Side-chain substitutions in a nanobody against a polyhydroxyalkanoic acid system protein

The target is a polyhydroxyalkanoic acid system protein from Planctomycetia, or possibly one domain of it: MMIRWGRCLCCLGEDGRMPEFKTEVAHELGRDQAVDRLKEFVDQVQNQFQGQLDAADGAWAGHVLDFSLEASGVSITGQLIVEETRARVAGKLPLMALPMRGMIERQIAQQLQTALG

The starting binder is a nanobody, numbered sequentially along its chain: QVQLVESGGGLVQAGASLRLSCAASGSTLSEYPNARGWYRQAPGKQRELVAAISVETGKANYADSVKGRFTISRDRAKNMVYLQMNSLKPEDTAVYYCNFLSFHLFLGELSWGQGTQVTVSS

A model of the two together, with the target as the first chain:
Amino acid sequence: MMIRWGRCLCCLGEDGRMPEFKTEVAHELGRDQAVDRLKEFVDQVQNQFQGQLDAADGAWAGHVLDFSLEASGVSITGQLIVEETRARVAGKLPLMALPMRGMIERQIAQQLQTALG
Amino acid sequence: QVQLVESGGGLVQAGASLRLSCAASGSTLSEYPNARGWYRQAPGKQRELVAAISVETGKANYADSVKGRFTISRDRAKNMVYLQMNSLKPEDTAVYYCNFLSFHLFLGELSWGQGTQVTVSS
């Protein structure tokens, strides 16, 4: 069964060289309510940026979101995993983004805290 | 929208140096954390990353093929990014493009310049 990741790994995202990112935030909602909040958050982000994306794929399987975003040849892929007391994101960035990995992780954490808080 | 203009390309002999410049302007230039970079594309090849730099921190990353020879830098006040290319080789011949990549959450703006030709003769 093919998992919904974007697979165009051209000039910006070489397989063995895509830097990884990861972050997590705590929450007190329990898994099901946190999933509901994050589904709403993901919908809002998608609506806000739909005209700027070449491709956007996301599929929820229970408490896990697999996502792939592509804009102008830049690709970000990963998973958002929602648990009873935390939400975790892990994924891969284009090599161009490596100098900004820490900033991207902090920005993701801040957005997740806002959505779950 | 960010707009980018490259300059500094040309024809040089192997072993020479060139300095590329990339000027950026536009209403979203400093709105979010961003990176600037240089890519190159030789005829018949895919566009490849040469170097990237975080505008805020100055942290840089380089392709293995140019480490030790090329240096990316930025001037935040002038919105300029430079690529100093030393010890040029014929395989460095390509069109060099600068770009701008900003992030908000996972989404961002990606803009490219029109490119500047660098030709290194043996």

All structures and outcomes here are computed predictions of the interface, not laboratory measurements.

Step 1 changes F to V at position 106 in the binder's CDR3, where the phenyl ring rests against target L69 and I108. The substitution is expected to hurt. The variant cannot be placed reliably on the target, but valine is probably too short to span the space between these strand and helix residues. The starting sequence remains the working design.

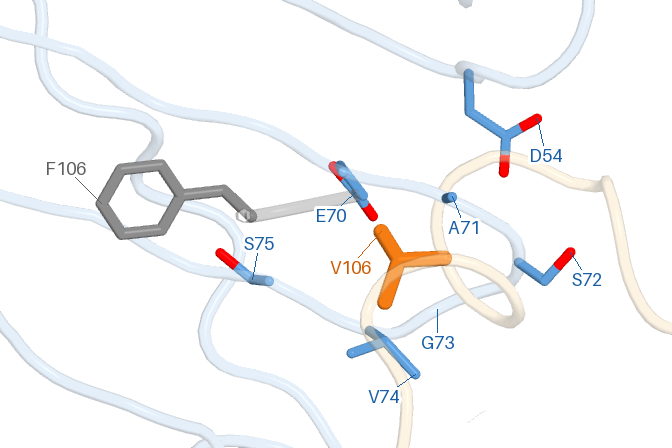
F to V at position 106, overlaid on the earlier pose near target A71, S72 and V74, with the old side chain gray, the new one orange and target residues blue. Only one of the repeated predictions is pictured each time, with dashes for its possible hydrogen bonds; the text goes by what most predictions agree on, which may be fewer bonds.

Step 2 combines G to R at position 37 in CDR1, S to F at position 54 in CDR2 and F to L at position 103 in CDR3. G37 grazes target M96, S54 lies against target P99, and F103 contacts target I76 and I104. Predicted affinity falls sharply, and no dependable structure emerges. Two small residues become bulky, so crowding is plausible, though no single substitution can be blamed.

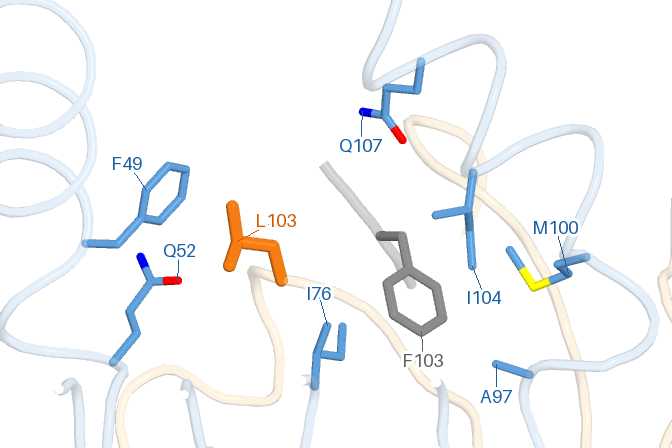
F to L at position 103, overlaid on the earlier pose, with target I76, M100 and I104.

Step 3 substitutes L to F at position 110, a CDR3 residue touching target S72 and V74. The calculation disfavors it and leaves the binding mode uncertain. Both side chains are hydrophobic, which suggests a problem of shape: a rigid ring may fit poorly where leucine can adjust.

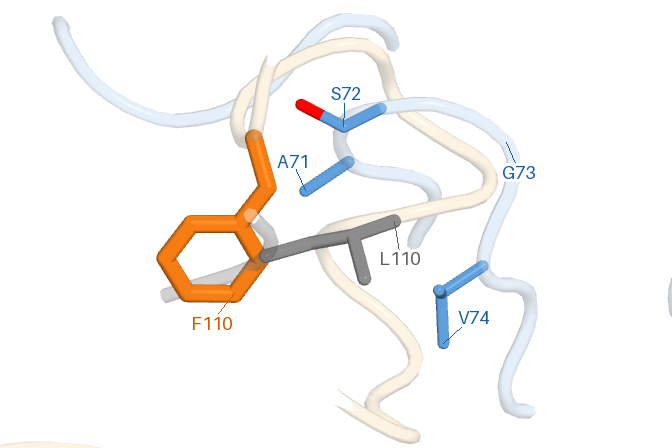
L to F at position 110, overlaid on the earlier pose beside target S72 and V74.

In step 4 the substitution is K to M at position 59 in CDR2, where lysine only brushes target P99. Predicted affinity is essentially unchanged, and the working design keeps K59. Methionine makes the same marginal contact, so the positive charge seems to matter little here.

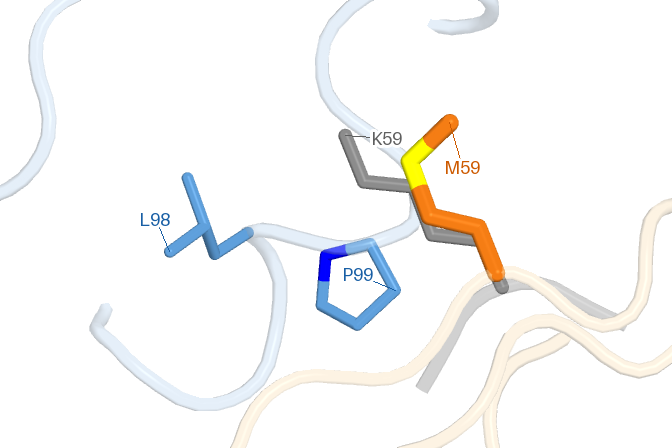
K to M at position 59, with target L98 and P99.

Step 5 changes N to L at position 34, a CDR1 residue at the fringe of target M100. This is computed to be unfavorable, with no trustworthy pose. Leucine might seem a good neighbor for methionine, and the faint original contact does not explain the loss. Asparagine may help shape the binder's own loop.

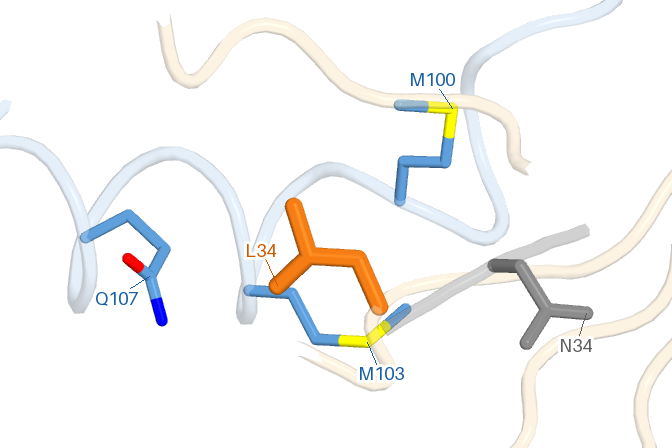
N to L at position 34, with target M100, M103 and Q107.

Step 6 returns to the ring that meets target L69 and I108, with F to H at position 106. The substitution is strongly disfavored by the calculation, and the complex is poorly defined. Histidine keeps a flat ring but brings polar nitrogens, which are costly to bury without hydrogen-bond partners. Taken with valine, it suggests that this site needs both size and hydrophobicity.

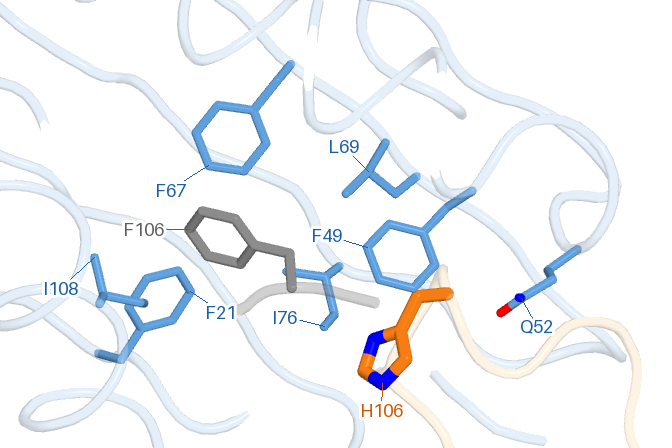
F to H at position 106, overlaid on the earlier pose among target F21, F67, L69, I76 and I108.

Step 7 makes the substitution L to I at position 107 in CDR3, where leucine sits against target F49 and L53. Predicted affinity rises, and I107 enters the working design. Isoleucine keeps both partners and adds target A71, while binder L101 gains target M100 and binder L110 gains target M96. The two isomers have the same volume, so branching closer to the backbone probably seats the loop better on this nonpolar surface.

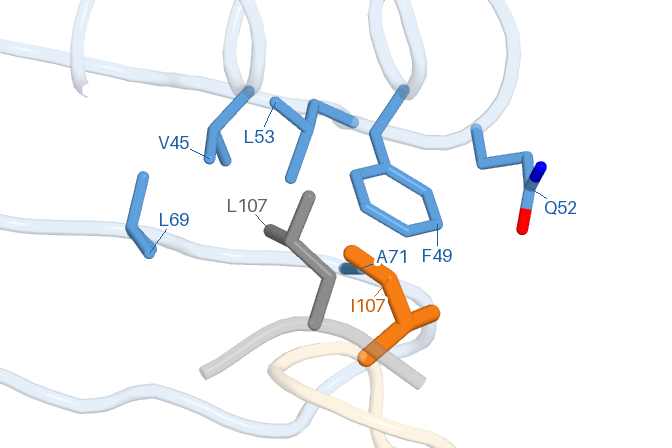
L to I at position 107, with target F49, L53, L69 and A71.

Step 8 changes S to I at position 54, the CDR2 serine that lies against target P99. It is expected to hurt, and the prediction settles on no clear arrangement. Space beside the proline may be tight, or the hydroxyl may support the binder's loop. Either reading also fits phenylalanine at this position in step 2.

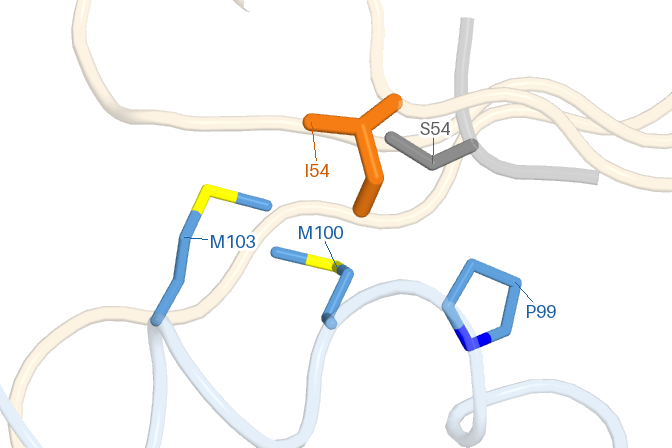
S to I at position 54, with target P99, M100 and M103.

Step 9 introduces N to P at position 61 in CDR2, where asparagine contacts target L98 and P99. The result is computed to be unfavorable, and the binder's placement becomes doubtful. Proline restricts the backbone and removes its amide hydrogen, which could distort this stretch of the binder.

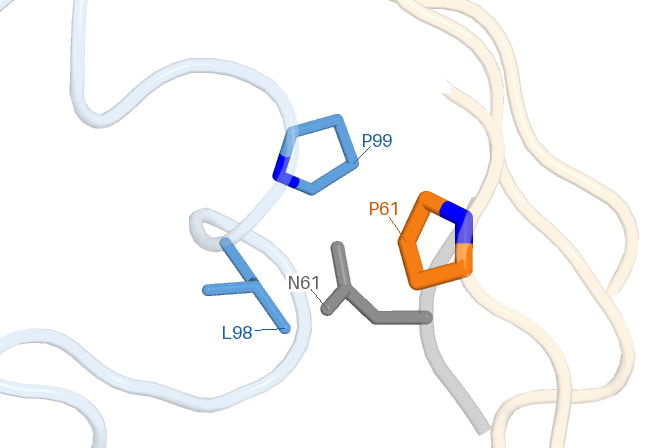
N to P at position 61, with target L98 and P99.

Step 10 substitutes G to E at position 108, a CDR3 glycine in light contact with target A71, S72 and V74. Predicted affinity drops steeply, and there is no credible pose to inspect. Glutamate likely forces bulk and charge against an uncharged surface, and the loop may also need glycine's backbone freedom. A light contact does not necessarily mean spare room.

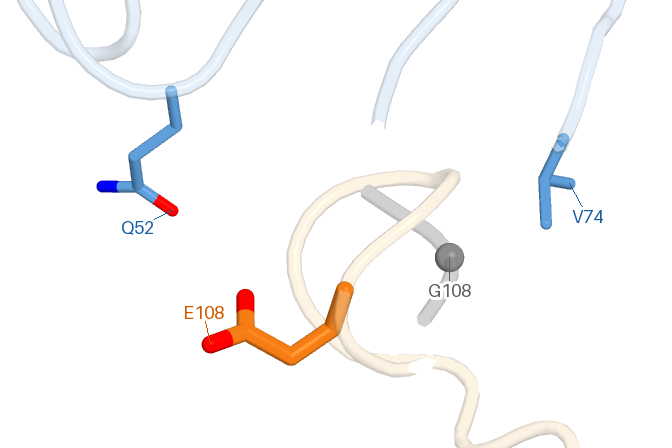
G to E at position 108, overlaid on the earlier pose near target Q52 and V74.

In step 11 the substitution is N to D at position 61, again the neighbor of target L98 and P99. The calculation is about neutral on it, so N61 stays. Aspartate holds the same partners, while binder F103 picks up target P94 and binder H104 picks up target F49, without evident benefit. Alongside the proline result, this suggests that shape and backbone geometry matter more here than charge.

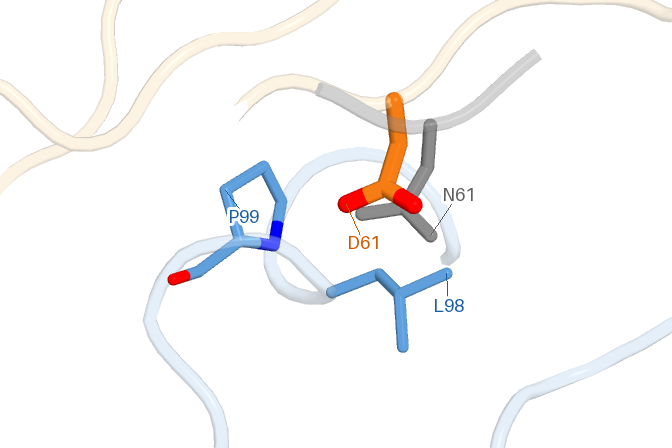
N to D at position 61, with target L98 and P99.

Step 12 combines N to E at position 34, K to R at position 59 and F to R at position 106. N34 and K59 skim target M100 and P99, respectively, while F106 now contacts target F41, L69 and I108. The set is expected to hurt badly and yields no reliable complex. Burying arginine's charge at position 106 is a likely cause, consistent with histidine there, but the effects cannot be separated.

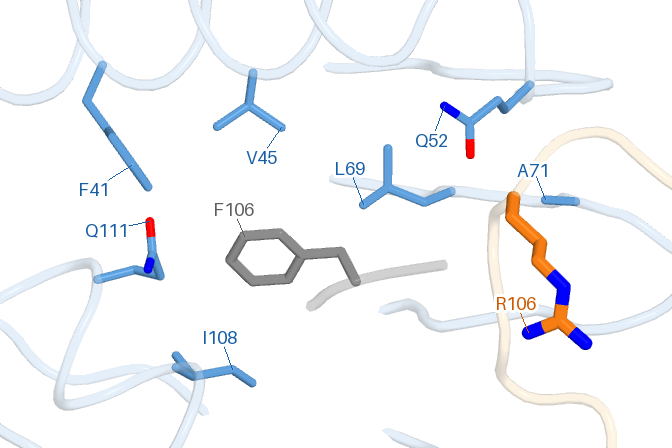
F to R at position 106, overlaid on the earlier pose, with target F41, L69 and I108.

Step 13 brings together N to Y at position 34, G to H at position 37 and L to W at position 110. N34 and G37 lie just within reach of target M100 and M96, respectively, and L110 rests on target M96. The calculation strongly disfavors the combination and finds no convincing fit. Each substitution adds a ring, so overpacking is plausible, although their shares of the loss are unknown.

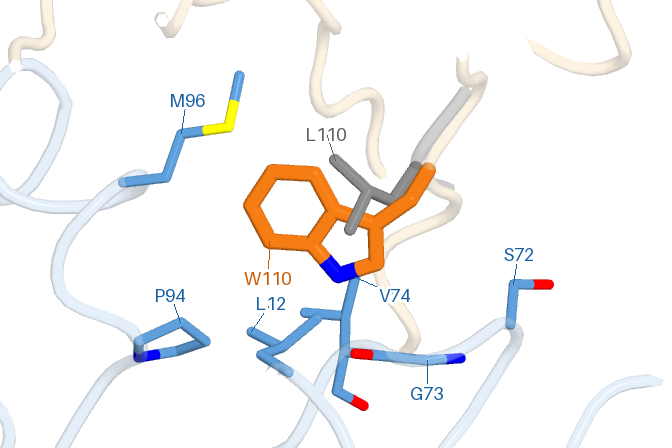
L to W at position 110, overlaid on the earlier pose, with target S72, V74 and M96.

Step 14 changes F to M at position 103, where the binder's ring contacts target V74, I76, A97, M100 and I104. This is expected to help, and methionine is carried forward. The new side chain retains only target M100, but binder F106 gains target I76. Its own contacts therefore do not explain the gain. Perhaps a slimmer, flexible residue leaves room for F106 to settle against the target strand.

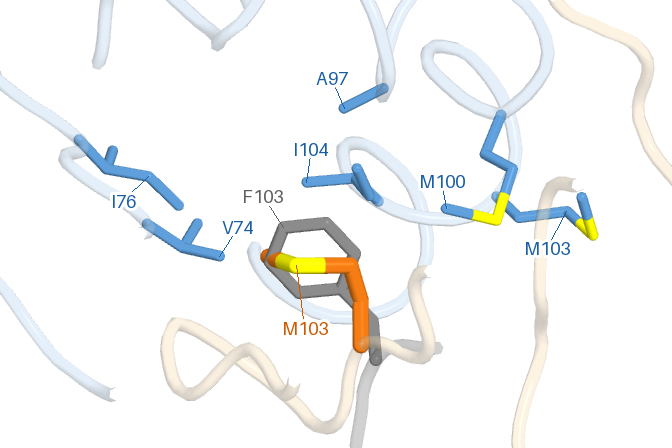
F to M at position 103, with target V74, I76, A97, M100 and I104.

Step 15 substitutes M to I at position 103, replacing the binder methionine that leans on target M100. Predicted affinity falls, so methionine stays. Isoleucine only skims target V74, M100, M103, I104 and Q107. Binder N61 gains target L98 and binder L101 gains target V74, but binder F106 loses target I76 and I108, and binder I107 loses target L53. In this sequence context, the stiffer side chain appears to unsettle its CDR3 neighbors.

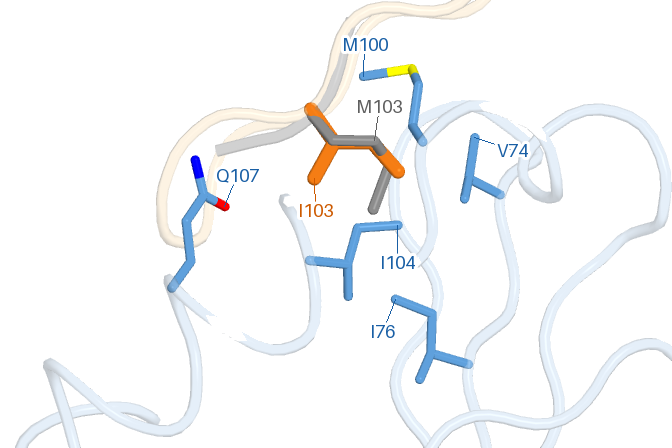
M to I at position 103, with target V74, I76, M100, I104 and Q107.

Step 16 combines R to M at position 36 in CDR1, E to N at position 56 in CDR2 and M to I at position 103. R36 grazes target M96, E56 contacts the target's M103, and the binder's M103 contacts target M100. The combination is computed to be highly favorable, and all three substitutions join the working design. M36 and N56 keep their predecessors' contacts, while I103 now nestles against target I76, M100 and I104. Binder K59, N61 and L101 also gain packing with target P99, L98 and V74, respectively.

Since isoleucine alone was disfavored, the gain depends on one or both of its companions. Removing charges near a nonpolar surface may ease burial or let the loops shift so that isoleucine fits, but neither companion is tested alone.

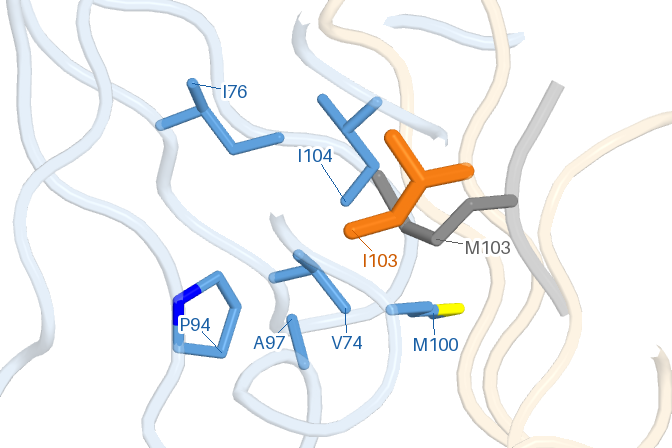
M to I at position 103 in the combined variant, with target I76, A97, M100 and I104.

Step 17 changes A to F at position 35, a CDR1 alanine lying against target M100. Predicted affinity falls a long way, and the pose is left unresolved. If a methyl group already reaches the target, a phenyl ring probably collides with it, however well the chemistries match.

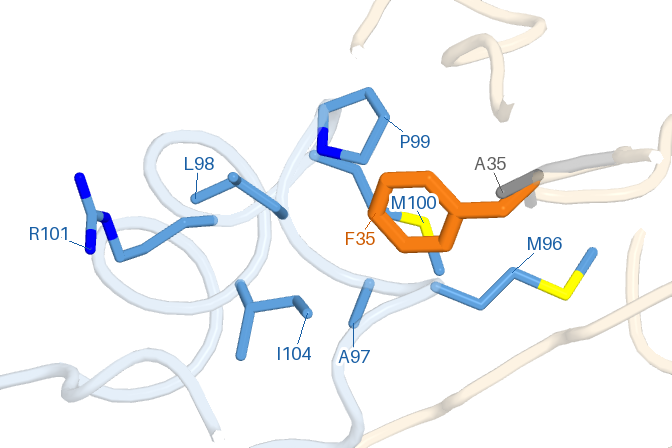
A to F at position 35, overlaid on the earlier pose, with target M96, P99, M100 and I104.

Step 18 substitutes Y to I at position 32 in CDR1, where tyrosine just reaches target Q107. It is expected to make little difference, and Y32 is retained. Isoleucine brushes target M103 and Q107 without packing firmly, as would suit a tolerant position on the rim of the interface.

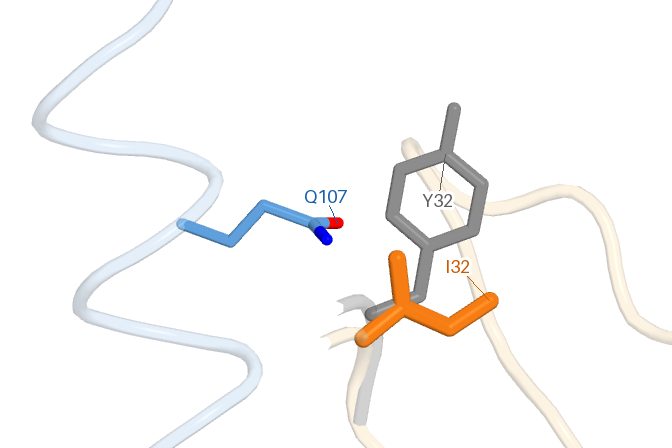
Y to I at position 32, with target Q107.

Step 19 alters CDR3 with L to G at position 105, I to L at position 107 and G to F at position 108. L105 contacts target F49 and Q111 and makes a backbone hydrogen bond to target Q107. I107 lies against target F49, L53 and L69, and G108 grazes target A71, S72 and V74. The set is heavily disfavored by the calculation and is not kept.

F108 now covers target F49, L53, L69, A71 and I76, and binder L107 shifts to target V45 and F49. G105 keeps only faint contacts and lacks the hydrogen bond. Binder P33 gains target Q107, but binder L101 loses target V74 and A97, and binder I103 loses target I76. The loop seems to trade established packing for the new ring's contacts, though no one substitution can be held responsible.

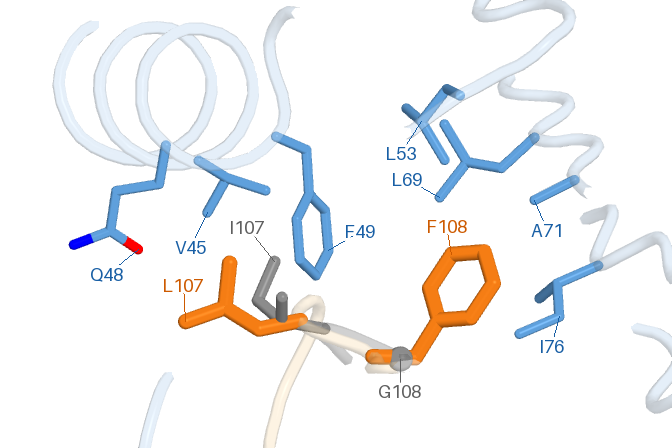
I to L at position 107 and G to F at position 108, with the old binder overlaid on the new pose near target V45, F49, L53, L69 and I76.

The best design overall comes from step 16 and carries M36, N56, I103 and I107. It is strongly favored over the start by the calculation and has a confidently predicted interface: QVQLVESGGGLVQAGASLRLSCAASGSTLSEYPNAMGWYRQAPGKQRELVAAISVNTGKANYADSVKGRFTISRDRAKNMVYLQMNSLKPEDTAVYYCNFLSIHLFIGELSWGQGTQVTVSS

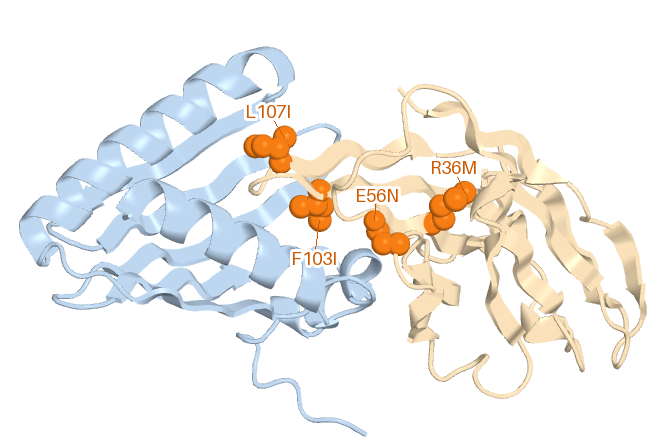
The whole final complex, with the target pale blue, the binder pale orange and side chains that differ from the start as orange spheres.

For this target, the predictions favor a hydrophobic CDR3 of closely matched shape. Binder F106 supplies a large nonpolar ring among target F21, F67, L69, I76, V89 and I108. At binder position 107, isoleucine is preferred to leucine against target F49, L53 and L69. Binder L105 contributes packing and a backbone hydrogen bond to target Q107, while binder L101 and L110 cover target V74. Position 103 depends on context: methionine is favored over phenylalanine and isoleucine in the earlier background, whereas the best design has isoleucine together with the uncharged M36 and N56.

Along the target's L95 to M100 stretch, the predictions favor keeping the compact binder residues A35 and S54, with asparagine or aspartate at position 61. Binder positions 32 and 59 tolerate the substitutions tried. The calculations advise against a small or polar residue at binder position 106, added bulk at 35, 54 or 110, leucine at 34 and proline at 61, and they favor leaving G108 in place. Hydrophobicity is expected to help only where the side chain fits without displacing its neighbors.